The target is the TrpR-related protein YerC/YecD from unclassified Bacillota, possibly just one domain of it.

Target sequence: MDDKYLMLYEAFLTCESQDEIRVFLEDVCTYKEIEAMADRLWVARLLSAGYTYEHIEKMTSISSATISRVNRCLIKGNGGYRNVLEKSGTK

Starting nanobody, numbered sequentially rather than by an antibody scheme: QVQLVESGGGLVQSGDSLRLSCTASGRISSFLSMGWYRQAPGKRRELVADILNNGIPFYADSVKGRFTISRDNTKDTVYLQMNSLKPEDTAVYYCNAIGLRTKTFYWGKGTQVTVSS

Predicted structure:
């Protein structure tokens, strides 16, 4: 396993505020990469709230393929979306 | 600061109608959507109906054909017309709004709807 991934995970753990995370992401990622991550989390949020694929497509410009992929990760993934959404108090 | 105030809840008989209202402290045109969730005792909060800022509605299957959501931008109010009410519609109904830019879910305090047989 490549140790560079562990260094990345540890870098996020070093960030202590939303501003520190923002500036780190802005240095490491392109704008499009940040936008894609934000879009996927937004879809996960809407799916968890009970919106259907069709309604999410009308609420956003996000493709049905992306929505379906996020849903599979939400239901059968590693729990990353579920854990974050639960901790943010979204019910 | 967003405030959502529900009204119109109450006790009714099976088959009756009720109209819920939710008034926002700001312009509802600045929300992505407004809608209604409900929570019955011992159950999870569930989305009931939602209306986008462009007027497109969404309904849960359990209420489709019986409930109608609408909005009045001039009064910054969203309505839920609930017809043919059933005992299983008994719940606390919460107004919800989603910020267009903030993506934040805002919640009202809820209004009780009780449908007796």
């Amino acid at each position: 396993m490549d140790d560079k991934y562990l260094m990345l995970y540890e870098a996020f753990l070093t960030c202590e505020s939303q501003d520190e995370i923002r500036v780190f992401l802005e240095d490491v990622c392109t704008y499009k990469e940040i936008e894609a991550m934000a879009d996927r989390l937004w879809v996960a949020r809407l799916l968890s709230a009970g919106y259907t694929y069709e309604h999410i497509e009308k609420m956003t410009s996000i493709s049905s393929a992306t929505i379906s992929r996020v849903n599979r990760c939400l239901i059968k993934g590693n729990g990353g979306y579920r854990n974050v959404l639960e901790k943010s108090g979204t019910k | 600061q967003v405030q959502l105030v529900e009204s119109g809840g109450g006790l009714v008989q099976s088959g009756d109608s009720l109209r819920l209202s939710c008034t926002a402290s700001g312009r509802i045109s600045s929300f992505l959507s407004m809608g209604w969730y409900r929570q019955a005792p011992g159950k999870r909060r569930e989305l009931v109906a939602d209306i986008l800022n462009n007027g497109i509605p969404f309904y849960a299957d359990s209420v489709k054909g019986r409930f109608t959501i609408s909005r009045d931008n001039t009064k910054d109010t969203v309505y839920l017309q609930m017809n043919s009410l059933k005992p299983e519609d008994t719940a606390v109904y919460y107004c919800n709004a989603i910020g267009l830019r903030t993506k934040t879910f805002y919640w009202g305090k809820g209004t009780q709807v009780t449908v007796s047989s």

All structures and effects on binding here are computed, so treat them as informed guesses rather than measurements.

The first candidate is I56E, in the binder's CDR2, where Ile56 rests against the target's Lys58. My read on the prediction: probably no real difference in affinity. Glu56 keeps that contact and adds a salt bridge, while binder Ile98 loses touch with target Tyr51. An exposed ion pair may barely repay the cost of shedding water. The starting design remains the reference.

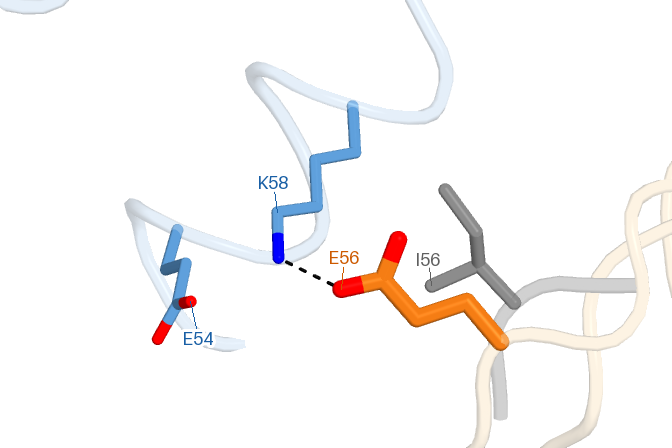
I56E beside target Glu54 and Lys58, with the old side chain gray, the new one orange and target residues blue. Here and below, any dashes link polar atoms that lie close in one sampled model; the discussion ignores those that don't recur across predictions.

S33D changes a CDR1 serine that only grazes target Tyr51 and Met59. The predicted effect on binding is a large reduction. No reliable pose emerges, so I can only infer that a carboxylate is unwelcome in these surroundings, which include the binder's own Asp50.

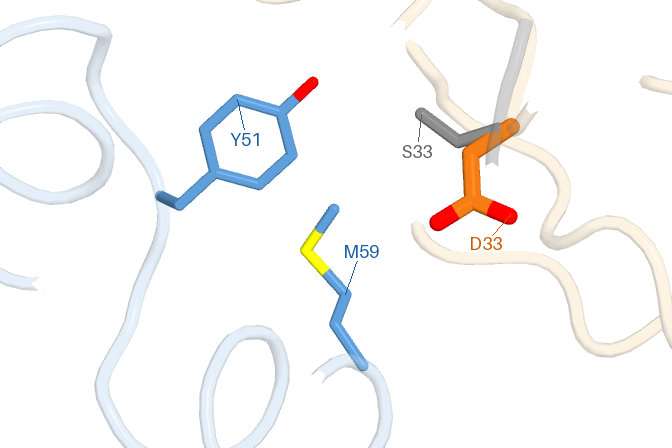
S33D with target Tyr51 and Met59.

In CDR3, K103V replaces a lysine lying against target Trp42. It comes out as a much worse predicted binder, with no dependable placement on the target. Short, branched valine presumably lacks the reach to cover the indole ring.

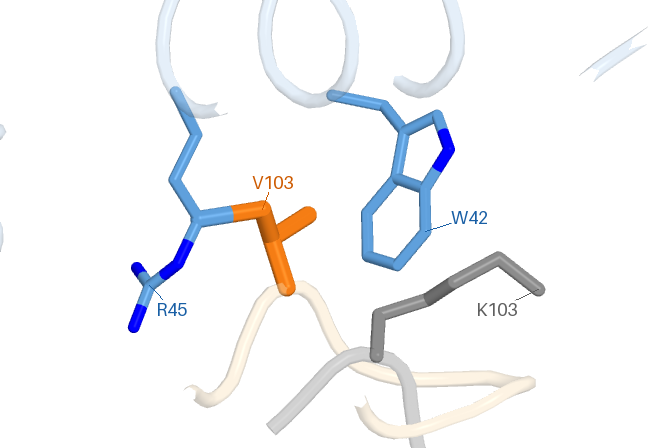
K103V with target Trp42 and Arg45.

Also in CDR3, Phe105 contacts target Trp42, Arg45 and Ala49. Following F105P, the modelled complex shows severely impaired binding, and its geometry is uncertain. Proline removes a broad aromatic surface and restricts the backbone, and either could be responsible.

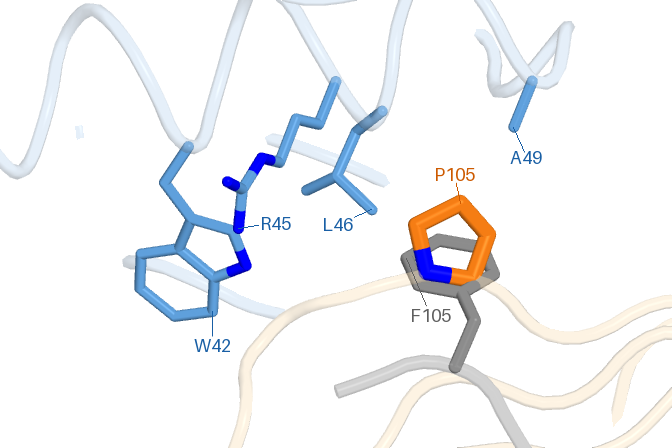
F105P with target Trp42, Arg45, Leu46 and Ala49.

F58L alters a CDR2 ring that sits against target Thr52 and His55. Here I read the predicted affinity as essentially the same. Leu58 touches Tyr51 and His55 instead, and the binder's framework Leu47 picks up target Gly50. Hydrophobic bulk seems sufficient without aromaticity, but the reference keeps Phe58.

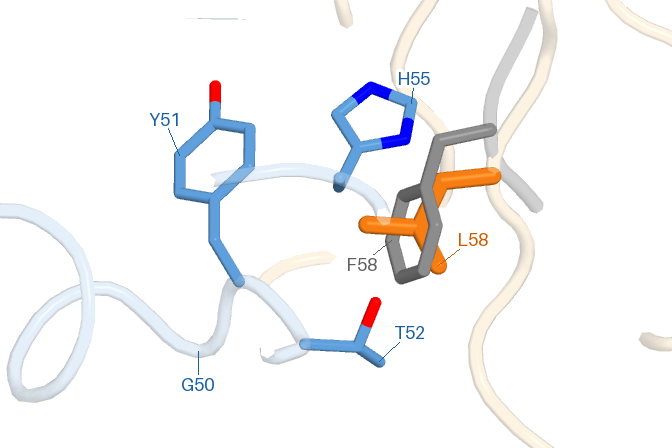
F58L with target Gly50, Tyr51, Thr52 and His55.

I98Q swaps out the CDR3 isoleucine nestled against target Trp42 and Tyr51. Against the reference, computed binding drops sharply, and no convincing pose is found. A polar amide is probably a poor substitute for a greasy side chain beside these aromatic rings.

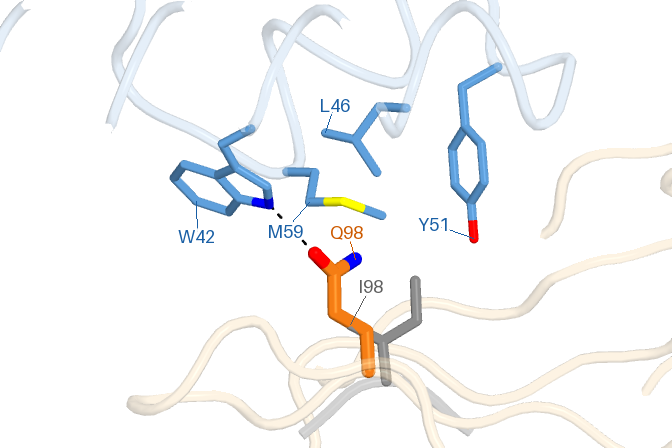
I98Q with target Trp42, Leu46, Tyr51 and Met59.

K103R returns to the lysine on target Trp42, and it gives a better predicted binder. Arg103 still covers the ring, but also forms a salt bridge with target Asp39 and a hydrogen bond to the backbone of Ala38. Binder Phe105 gains target Leu46, while binder Phe58 loses Thr52. The long side chain and its guanidinium apparently reach partners that lysine misses. This becomes the reference.

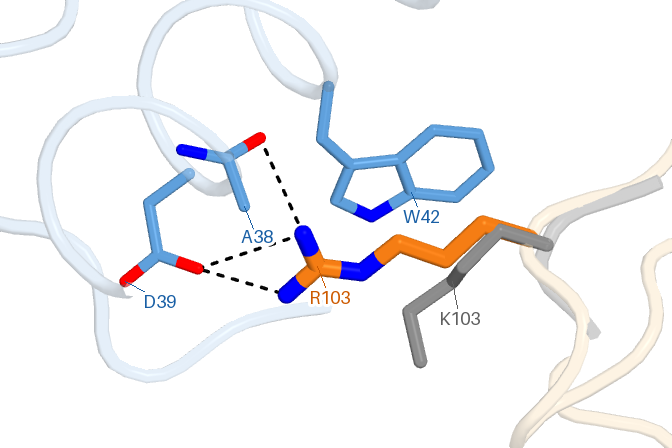
K103R with target Ala38, Asp39 and Trp42.

Pro57 in CDR2 has no consistent contact with the target. After P57S, the complex is expected to bind about as before. Serine finds no steady partner either, and the loss of a hydrogen bond from binder Asp50 to target Tyr51 has little apparent cost. The mutation is not kept.

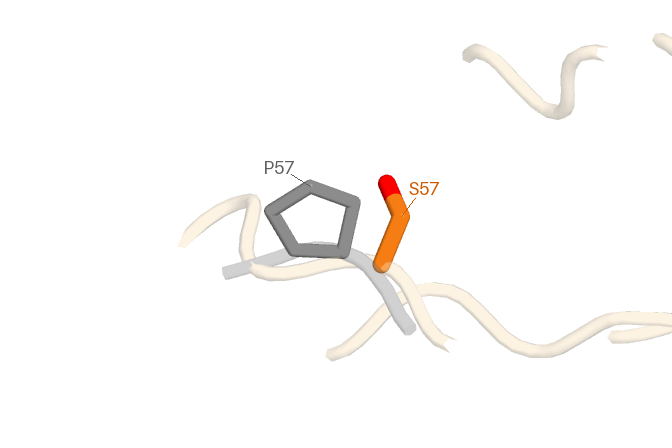
P57S, with no target residue near enough to draw.

The next candidate combines L32Y, D50T, I98K and F105P. On the target, Leu32 touches Met59, Asp50 hydrogen-bonds to Tyr51, Ile98 meets Trp42 and Tyr51, and Phe105 spans Trp42, Arg45, Leu46 and Ala49. The prediction points to a major loss of affinity, with no trustworthy pose. F105P was damaging alone and could suffice, but I can't apportion the blame.

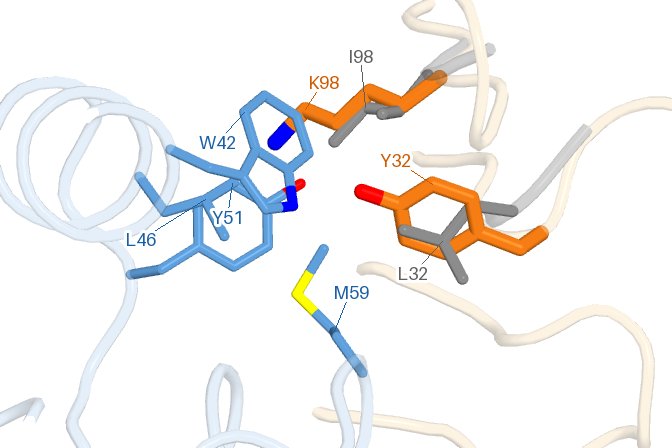
L32Y and I98K laid onto the earlier design's pose, with target Trp42, Leu46, Tyr51 and Met59.

M34V in CDR1 arrives with N53S, N54D and I56E in CDR2, all at positions that lack steady target contacts in the reference. Their computed effect is neutral. Glu56 again pairs with target Lys58, binder Phe58 regains Thr52, and the other new residues stay off the interface. These positions look tolerant, and the reference stands.

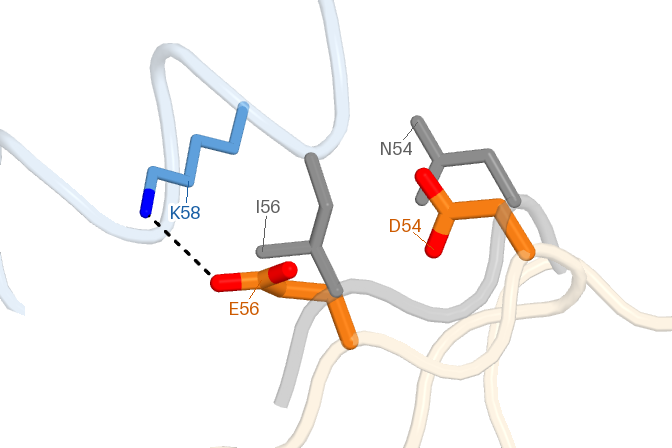
I56E and N54D with target Lys58.

Now take L52I, Y59N, I98L and R103G together. Binder Leu52 leans on target Lys58 and Met59, Tyr59 has no regular partner, Ile98 touches Trp42 and Tyr51, and Arg103 engages Ala38, Asp39 and Trp42. This is a far worse binder in the prediction, and its pose is unresolved. Losing the arginine side chain is my main suspect, though the other mutations may contribute.

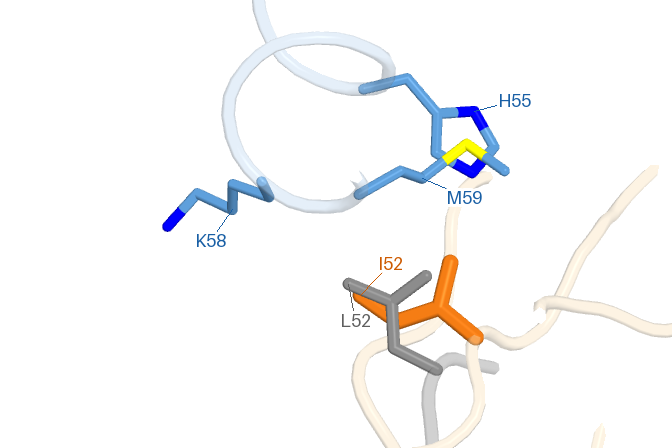
L52I with target His55, Lys58 and Met59.

In CDR1, Leu32 presses against target Met59. With L32A, the modelled complex shows improved binding. Alanine only brushes Met59, but binder Ile98 now reaches it, while the hydrogen bond from Asp50 to target Tyr51 is absent. Trimming the leucine may let CDR3 settle closer. Ala32 joins Arg103 in the reference.

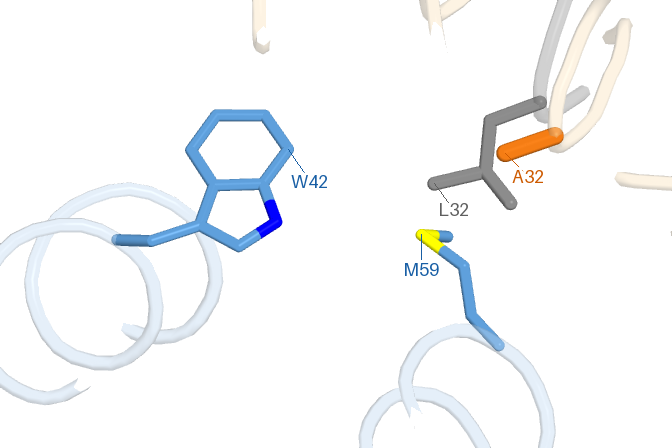
L32A with target Trp42 and Met59.

S33D is tried again on this background, where Ser33 skims target Met59. I read the prediction as a loss in affinity. Asp33 does hydrogen-bond to target His55 and contact Met59, so its contacts don't explain the decline. Crowding a second negative charge near binder Asp50 is one possibility. Ser33 stays.

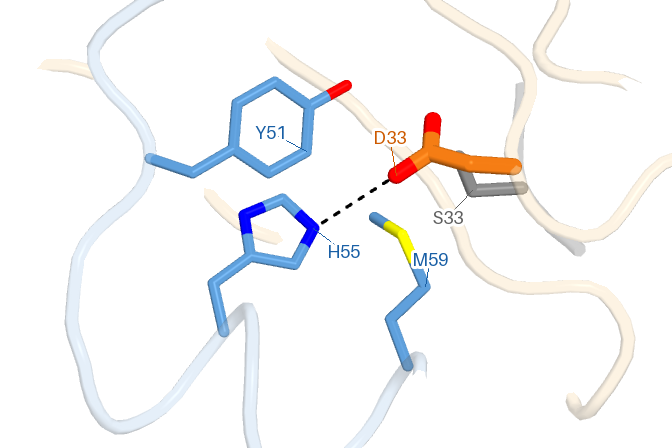
S33D with target Tyr51, His55 and Met59.

R103K restores lysine in place of the arginine that engages target Ala38, Asp39 and Trp42. Relative to the reference, the expected effect is a steep reduction in binding. Lys103 retains only Trp42. Target Tyr51 loses binder Tyr37 and Phe105 but regains its bond to Asp50, and binder Leu52 picks up His55. Positive charge alone evidently cannot replace arginine's geometry.

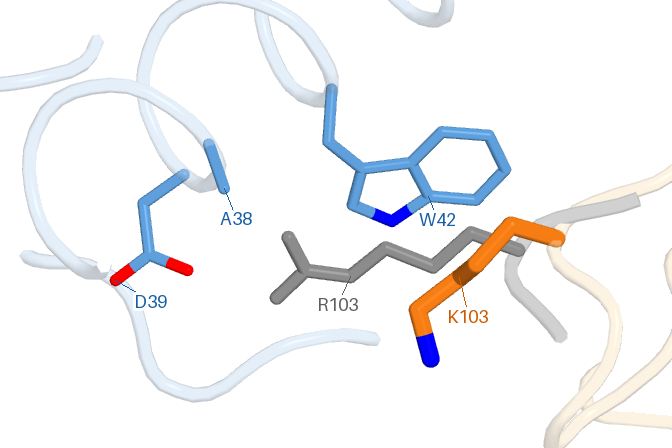
R103K with target Ala38, Asp39 and Trp42.

Another candidate brings together S33D, D50P, I56E and P57S. In the reference, Ser33 grazes target Met59, Asp50 hydrogen-bonds to His55, Ile56 just reaches Lys58, and Pro57 has no steady contact. The set yields a better predicted binder. Asp33 now hydrogen-bonds to Tyr51 and His55, Pro50 lies against both rings, Glu56 forms its salt bridge with Lys58, and Ser57 brushes His55. Smaller contacts shift both ways, with binder Leu52 gaining His55 and Phe105 losing Tyr51.

My inference is that removing Asp50 lets Asp33 take over the polar role without repulsion, which would fit both earlier S33D results. D50P is never tested alone, however, so the credit belongs to the combination. All four mutations enter the reference.

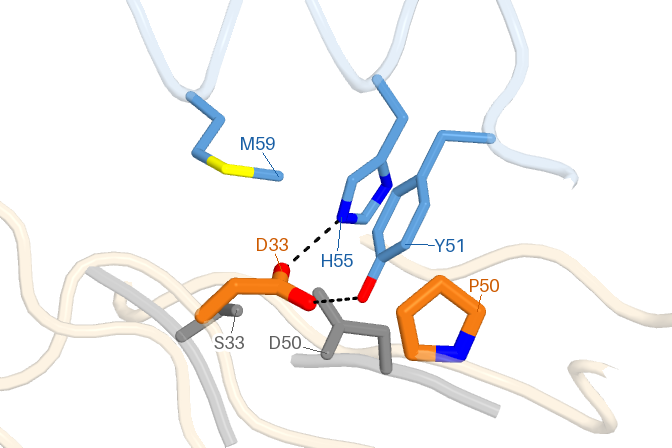
D50P and S33D with target Tyr51, His55 and Met59.

R103M puts methionine where arginine bonds to target Ala38 and Asp39 and covers Trp42. Following this mutation, the complex shows weaker predicted binding. Met103 keeps the Trp42 contact but neither polar link, suggesting that a long nonpolar chain does only part of the job. Arg103 stays.

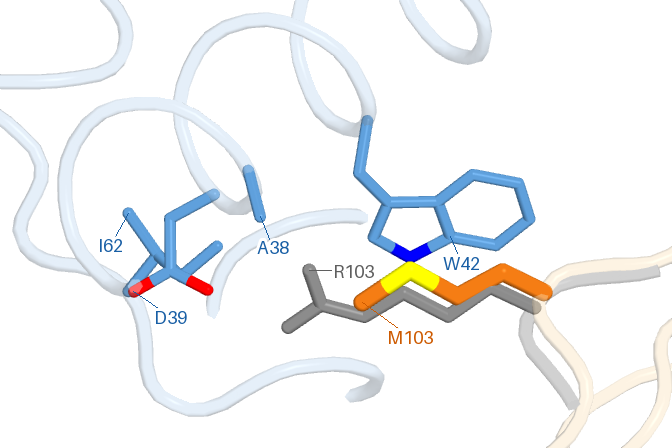
R103M with target Ala38, Asp39, Trp42 and Ile62.

The best design overall carries L32A, S33D, D50P, I56E, P57S and K103R. It has a confidently modelled interface and is predicted to bind far better than the starting nanobody.

Final sequence: QVQLVESGGGLVQSGDSLRLSCTASGRISSFADMGWYRQAPGKRRELVAPILNNGESFYADSVKGRFTISRDNTKDTVYLQMNSLKPEDTAVYYCNAIGLRTRTFYWGKGTQVTVSS

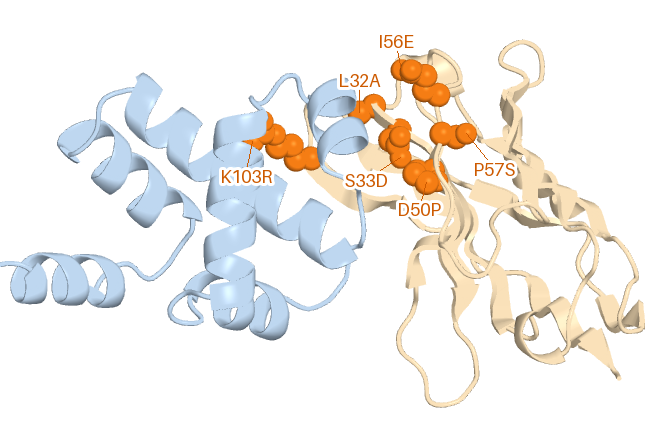
The final complex, with the target pale blue, the binder pale orange and side chains that differ from the start as orange spheres.

The predictions favor a binder that surrounds target Trp42 with a hydrophobic Ile98, an aromatic Phe105 and, above all, Arg103, which also reaches Asp39 and the Ala38 backbone. Around target Tyr51, His55 and Met59, they favor a small residue at binder position 32 and Asp33 together with Pro50. Framework Tyr37 hydrogen-bonds to Tyr51, while Leu47, Leu52 and Phe58 supply nonpolar contact, with leucine also tolerated at 58. Glu56 suits target Lys58 but shows no predicted benefit alone, and position 57 accepts proline or serine.

On this evidence, avoid replacing Arg103, even with lysine, putting a polar side chain at 98 or proline at 105, and introducing Asp33 while Asp50 is still in place.